# Reading a minibinder's interface with SepF

The binder, a 65-residue miniprotein, covers a stretch of strands, helix and loops on the archaeal cell division protein SepF.

Target sequence: MPFGKLFGRRDEEEEVEIDIEEYLTELSIGKEGKIIEREDITYVKPIDIDKDGKNIDEIVNELKKNNIVVLNVSSAMHDKIMLRNIIKKLRDICIEMDGDIGRISNEKILLVPAGMRIIHRGAR

Starting binder: MKPVYKIKNVKKLEIVLNDGKLEIEVHYYDKDGKPKKLTINILDYKSVVIEKRGDTVILFLEEKQ

Structure prediction before any mutation:
């Protein structure tokens, strides 16, 4: 039995449910499970940095596609000098393309594409 | 992937770092014209996709298992 209860609906629920489902089916059905990429769609892409930092081009390519990157740098933390150089290079690239970069946590860095800015609140 | 939000009359969308949290804030007006804000913690989800269509924002969120 639902104990529930009715909820304070209208407040947070909004108007979200049904249209999305039909739309999702169209977006998600690519033959290989691949969404049709469009310029008006932004993905949040998790990327792990290679131990040698060799996949910087992959990160930059995602930003050029107008995607957001959540970069996990745990694999590169064994060499802090290399990691610092990688982050400096990424920061320079973000500045040049009018994007932004910010630290989420010790092991995760946020990069956003051109035209986006990161709003910092709290201690940072 | 579960559909979660289709938000109309969006004023702005912001990416926010807030004390170790990565958030999307969507500022919009509800059907009565009152300002509202939806906040999503991006890292709580397995995947997040954002689509903008004019003043409408659609968020697709896949829950972690």
């Amino acid at each position: 039995m639902p104990f529930g209860k009715l909820f304070g609906r209208r407040d947070e629920e909004e108007e979200v449910e049904i249209d999305i489902e039909e739309y999702l089916t169209e977006l998600s059905i690519g033959k290989e499970g691949k969404i049709i990429e469009r310029e008006d769609i932004t993905y949040v892409k998790p990327i792990d940095i290679d131990k040698d930092g060799k996949n910087i081009d992959e990160i930059v390519n995602e930003l050029k596609k107008n995607n957001i990157v959540v970069l996990n740098v745990s694999s590169a933390m064994h060499d802090k000098i290399m990691l610092r150089n990688i982050i400096k290079k990424l920061r320079d690239i973000c500045i040049e393309m009018d994007g932004d970069i910010g630290r989420i946590s010790n092991e995760k860095i946020l990069l956003v594409p051109a035209g986006m800015r990161i709003i910092h609140r709290g201690a940072r | 992937m579960k559909p979660v939000y289709k938000i109309k009359n969006v004023k702005k969308l912001e990416i926010v770092l807030n004390d170790g949290k990565l958030e999307i804030e969507v500022h919009y007006y509800d059907k009565d014209g009152k300002p509202k804000k939806l906040t999503i913690n991006i890292l709580d989800y397995k995947s997040v996709v954002i689509e903008k269509r004019g003043d409408t924002v659609i968020l697709f969120l896949e829950e972690k298992q």

Every structure and outcome here comes from computer prediction, not from experiment. Each step mutates the baseline, the best binder so far.

## 1. L17I

Binder Leu17 lies on strand 2 against target Gly102, Ile104, Leu110 and Ile118, with backbone hydrogen bonds to Ile119 and Arg121. Would L17I change predicted binding?

Yes, it strengthens it, and this becomes the baseline. Ile17 keeps the same partners, while binder Pro3 gains target Ile18. Isoleucine's β-branched shape may suit the strand better.

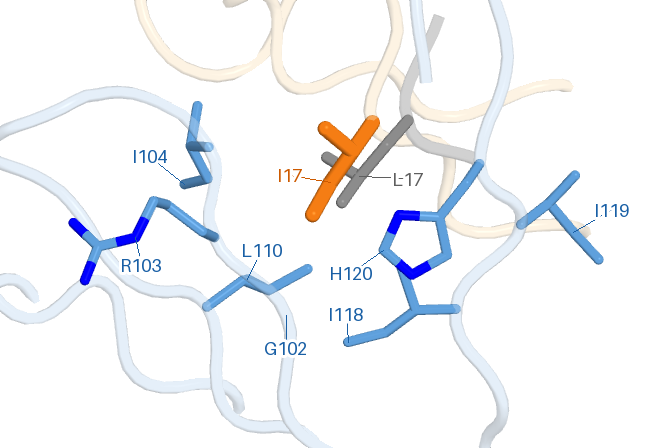
L17I near target Gly102, Ile104, Leu110 and Ile118, with the old side chain gray, the new one orange and target residues blue. Only one of the repeated predictions is pictured each time, with dashes for its possible hydrogen bonds; only those that persist from model to model count as bonds in the text.

## 2. M1V/V48Y/F60L

Binder Met1 grazes target Ile20 and Leu24, Val48 on strand 5 pairs with target Val44, and Phe60 on strand 6 meets target Tyr23. Is M1V/V48Y/F60L a predicted gain or loss?

A large loss. The binder shifts, Val1 has no stable partner, and Leu60 touches target Tyr23 and Leu24. Tyr48 still touches Val44 but loses the backbone hydrogen bond. Disrupted strand pairing is plausible, though no mutation is isolated.

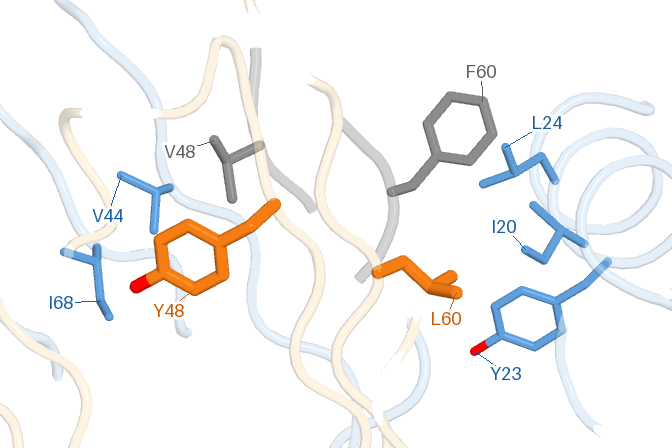
V48Y/F60L near target Ile20, Tyr23, Leu24 and Val44.

## 3. I15V/E51D/R53K

Binder Ile15 touches target Ile68 and bonds to Ile119's backbone. On strand 5, Glu51 touches target Ile41 and forms a salt bridge with Arg38, while Arg53 forms one with Glu26. How should I15V/E51D/R53K rank in predicted binding?

Level with the baseline, which stays. Val15 trades target Ile68 for Met116, Asp51 loses its salt bridge, and Lys53 keeps its own. These conservative swaps may be harmless or may offset one another.

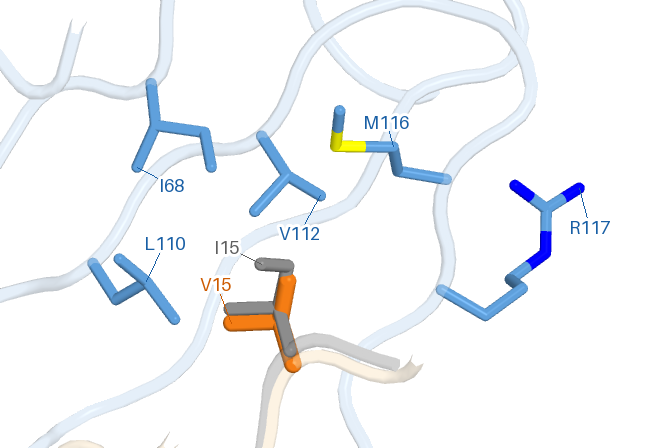
I15V near target Ile68 and Met116.

## 4. F60I

Binder Phe60 rests against Tyr23 on the target's helix. Does F60I compromise predicted binding?

Yes, it does. Ile60 still reaches Tyr23, but the binder repositions. A flat aromatic ring probably fits this surface better than a smaller, branched side chain.

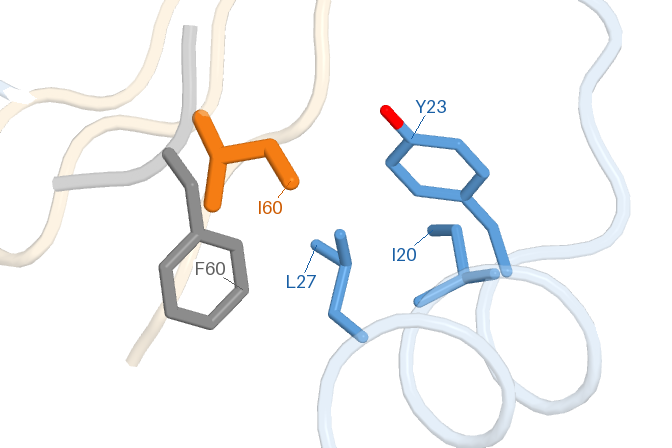
F60I near target Ile20, Tyr23 and Leu27.

## 5. I15V/L22Q/E25L

Binder Ile15 touches target Ile68. On strand 3, Leu22 touches target Ile104 and Leu110, and Glu25 forms a salt bridge with Arg121. Suppose I15V/L22Q/E25L is introduced: what happens to binding?

It is predicted to weaken greatly, and the binder cannot be placed reliably. Since I15V was tolerated in step 3's combination, suspicion falls on putting polar glutamine against a hydrophobic patch, removing the salt bridge, or both.

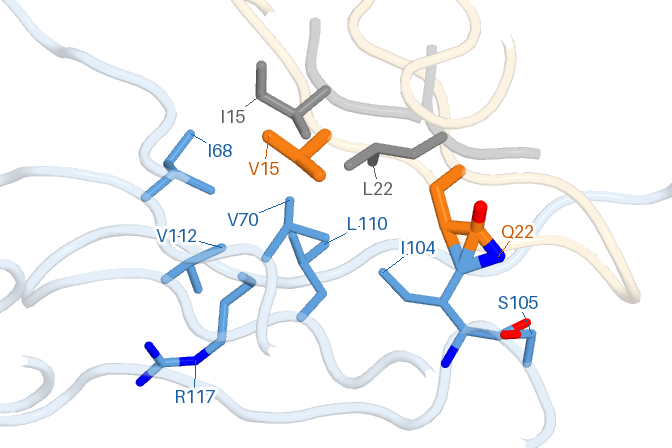
I15V/L22Q near target Ile68, Ile104 and Leu110.

## 6. R53F

Binder Arg53 has a salt bridge to target Glu26. After R53F, does predicted binding go down?

No, it stays about level, and the baseline stands. The binder moves and Phe53 only brushes Glu26, suggesting that this charge pair contributes little.

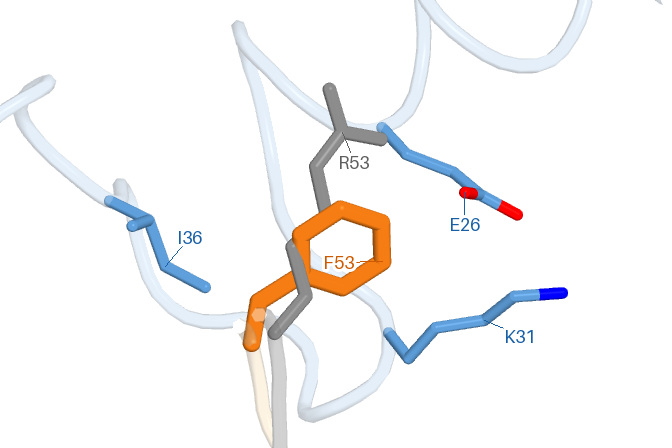
R53F near target Glu26, Lys31 and Ile36, with the old binder overlaid on the new pose.

## 7. D30H

Binder Asp30, on strand 3, lightly contacts target Phe7 and Glu14. Would D30H change predicted binding?

No, essentially not, so it is left behind. His30 meets target Glu12 as the binder shifts. Removing a negative charge beside this acidic stretch might seem useful, but the contact is probably peripheral.

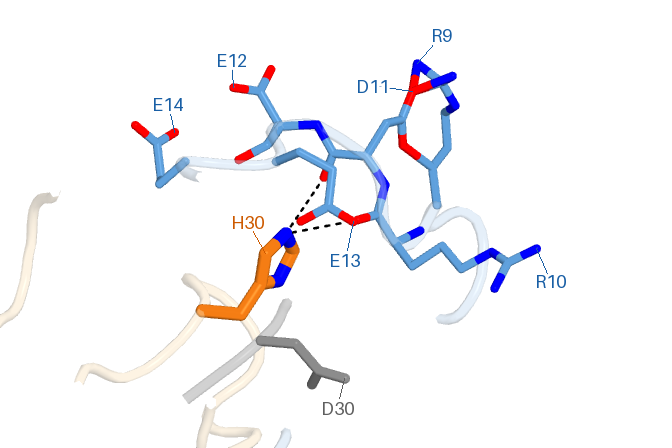
D30H near target Asp11, Glu12, Glu13 and Glu14.

## 8. V4I/E51L

Binder Val4, on strand 1, skims target Val16 and Ile18. Binder Glu51 touches target Ile41 and pairs with Arg38. Is V4I/E51L a predicted gain or loss?

A gain, and both mutations enter the baseline. In an altered pose, Ile4 only grazes Ile18, Leu51 lies against target Ile36 and Ile41, and binder Val49 gains target Ile20. Hydrophobic contact may be worth more here than the salt bridge, though neither mutation is tested alone.

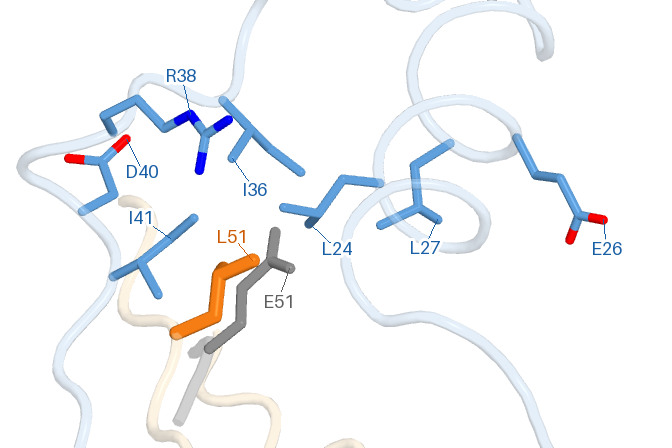
E51L near target Ile36, Arg38 and Ile41.

## 9. D19E/I42R/L51W

In the binder's loops, Asp19 brushes target Arg121 and Ile42 touches target Val44. Binder Leu51 meets target Ile36 and Ile41. How should D19E/I42R/L51W rank in predicted binding?

Far below the baseline. Glu19 and Arg42 hold no lasting contacts, and binder Leu43 loses target Val70. Trp51 reaches target Ile20, Tyr23, Asp40 and Ile41 in a shifted pose. Its bulk, or the charge at position 42, may displace the binder.

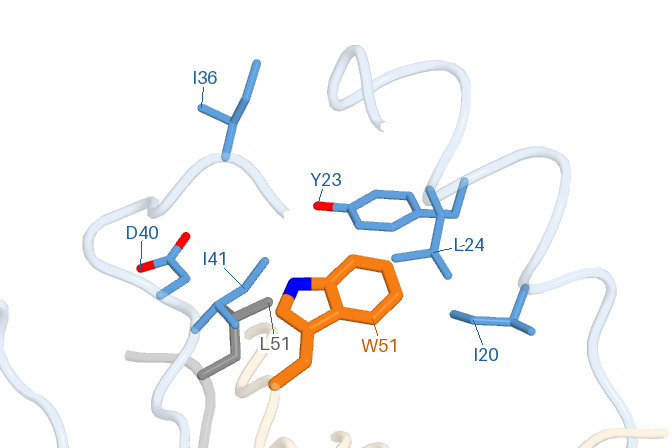
L51W near target Ile20, Tyr23, Asp40 and Ile41.

## 10. L43Q/V49N

The binder's loop residue Leu43 touches target Val70, and Val49 on strand 5 touches target Ile20 and Tyr43. Does L43Q/V49N compromise predicted binding?

Yes, binding is expected to weaken. Gln43 merely skims target Ile104, Asn49 keeps only Tyr43, and binder Lys52 loses its backbone bond to target Asp40. Polar amides probably suit these hydrophobic partners poorly, though their separate effects are unknown.

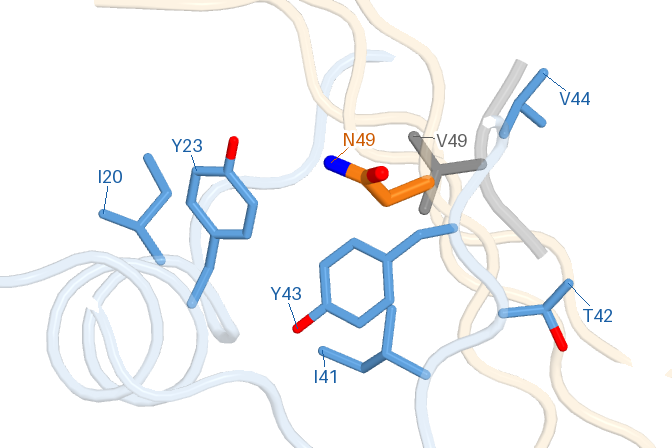
V49N near target Ile20 and Tyr43.

## 11. R53S

Binder Arg53 now lies against target Ile35. Suppose R53S is introduced: what happens to binding?

Little change is predicted, so arginine stays. The binder shifts, and Ser53 just reaches target Lys31. Together with step 6, this suggests that neither size nor charge matters much here.

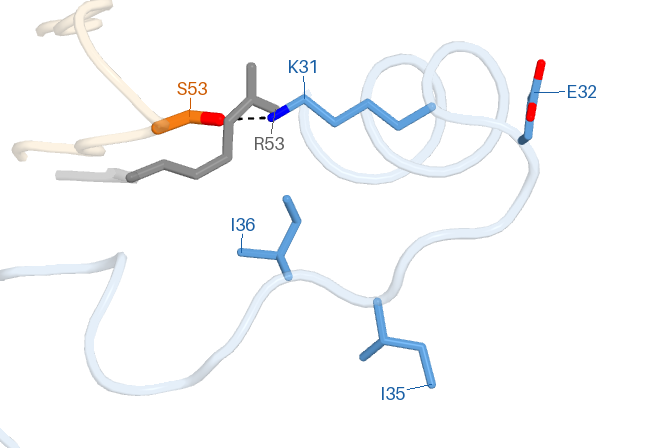
R53S near target Lys31 and Ile35.

## 12. I15L/V49I/L51I

Binder Ile15 touches target Ile68, Val49 touches target Ile20 and Tyr43, and Leu51 touches target Ile36 and Ile41. After I15L/V49I/L51I, does predicted binding go down?

No, it stays about level, and the baseline is unchanged. The binder moves, but the new side chains retain Ile68, Tyr43 and Ile41, respectively. Similar aliphatic residues seem able to do the same work.

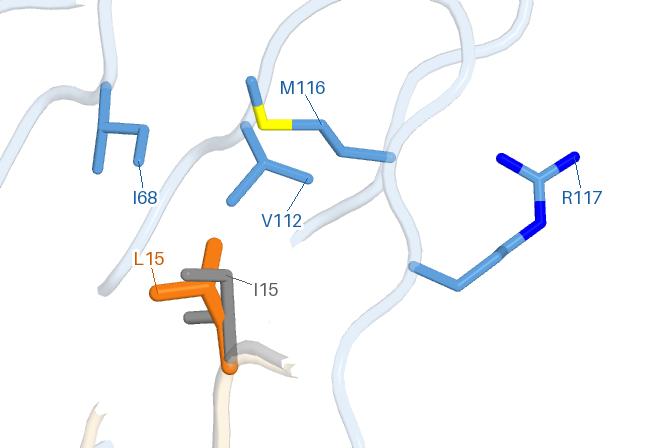
I15L near target Ile68 and Val112, with the old binder overlaid on the new pose.

## 13. N18E/I50T

Binder Asn18, on strand 2, touches target Arg121, and Ile50 on strand 5 pairs with target Thr42 through its backbone. Would N18E/I50T change predicted binding?

Yes, it weakens it greatly. Glu18 touches Arg121 without forming a salt bridge, and Thr50 adds a hydrogen bond to Thr42's backbone. The binder shifts and its Leu43 loses target Val70. The contacts do not readily explain so large a drop.

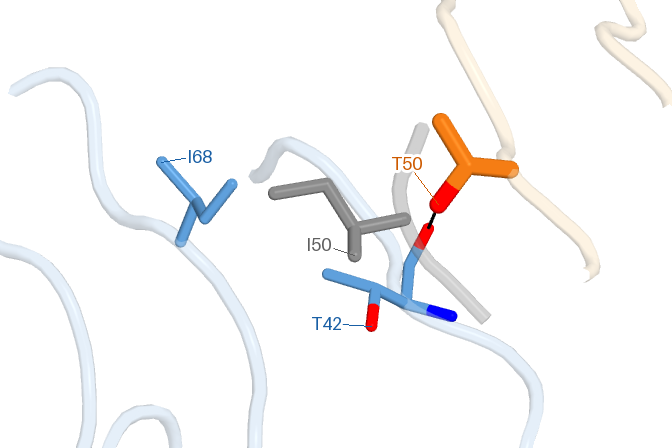
I50T near target Thr42 and Ile68.

## 14. K21F

Binder Lys21, on strand 3, makes glancing contact with target Ile104. Is K21F a predicted gain or loss?

Neither, and it is not kept. Despite a change in pose, Phe21 also only grazes Ile104. The ring is probably too far away to bury useful surface.

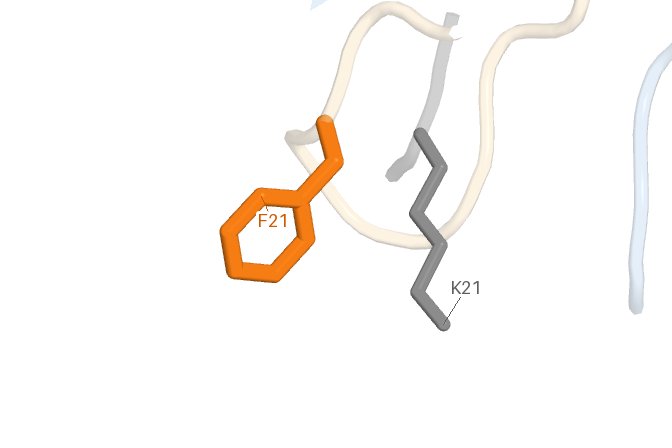
K21F, with no target residue close enough to draw.

## 15. M1R/N18L/L51V

Binder Met1 brushes target Glu17, Asn18 touches target Arg121, and Leu51 meets target Ile36 and Ile41. How should M1R/N18L/L51V rank in predicted binding?

Level with the baseline, which remains. Arg1 finds no stable partner, Leu18 keeps Arg121, and Val51 adds target Leu24 to its neighbors. Position 51 again seems to accept a modest aliphatic side chain.

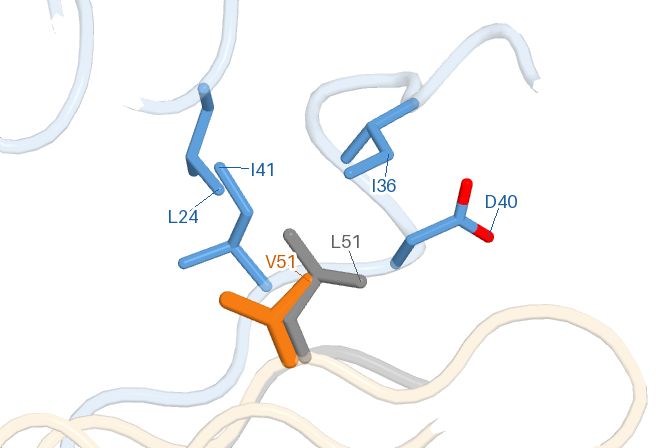
L51V near target Leu24, Ile36 and Ile41.

## 16. M1V

Met1, at the binder's tip, only skims target Glu17. Does M1V compromise predicted binding?

No, it is about unchanged, and methionine stays. Val1 sits more closely against Glu17, but this terminal contact apparently matters little. That makes M1V an unlikely cause of the loss in step 2.

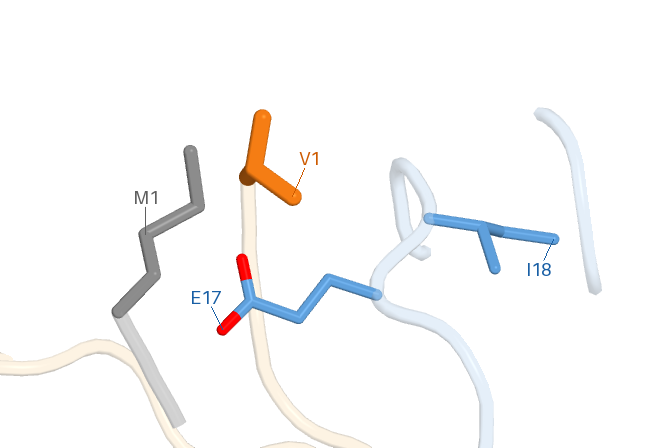
M1V near target Glu17 and Ile18, with the old binder overlaid on the new pose.

## 17. P3N/Y5K/I42V

Binder Pro3 and Tyr5, on strand 1, now have no stable target contacts, while Ile42 touches target Val44. Suppose P3N/Y5K/I42V is introduced: what happens to binding?

It is predicted to improve, and all three mutations are kept. Asn3 grazes target Val16, Lys5 has no stable partner, Val42 keeps Val44, and binder Phe60 gains target Leu24. Lysine might complement the target's acidic stretch nearby, but the contacts do not establish a cause.

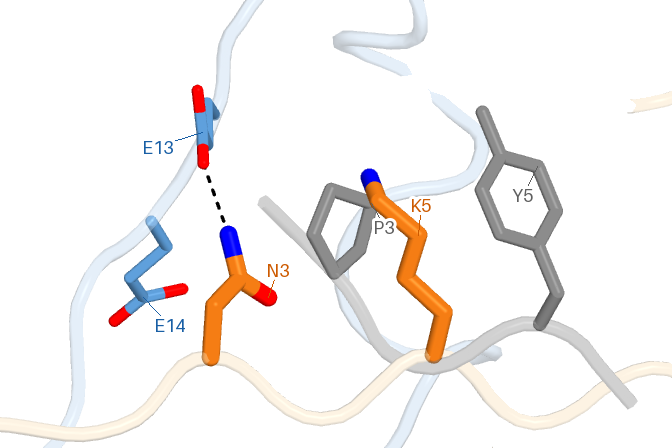
P3N/Y5K near target Glu13 and Glu14.

## What the predictions favor

The best design carries P3N/V4I/Y5K/L17I/I42V/E51L. It has a confidently modelled interface and is predicted to bind far better than the start.

Final binder: MKNIKKIKNVKKLEIVINDGKLEIEVHYYDKDGKPKKLTINVLDYKSVVILKRGDTVILFLEEKQ

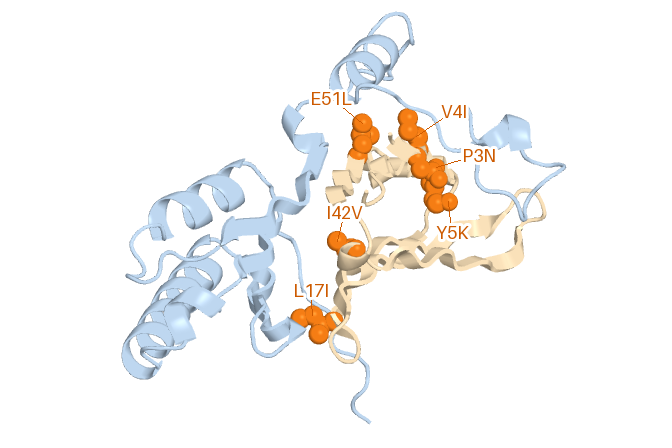
The final complex, with the target pale blue, the binder pale orange and side chains that differ from the start as orange spheres.

The predictions favor backbone pairing along two target segments. Binder Ile15 and Ile17 bond to target Ile119 and Arg121, while binder Val48, Ile50 and Lys52 bond to target Val44, Thr42 and Asp40.

Around this framework, they favor hydrophobic side chains of moderate size. Isoleucine beats leucine at binder position 17, beside target Ile104, Leu110 and Ile118. Binder positions 15, 22, 42, 43, 49 and 51 appear to suit aliphatic residues, though that evidence comes from combined mutations. Position 60 prefers phenylalanine to isoleucine against target Tyr23. The salt bridge from binder Glu25 to target Arg121 seems worth keeping, whereas binder positions 1, 21, 30 and 53 tolerate the changes tried alone.

The predictions argue against polar or charged replacements at binder positions 22, 42, 43, 49 and 50, glutamate at 18, and bulky aromatics at 48 and 51. Each appears only in a losing combination, so these are cautions rather than individually established effects.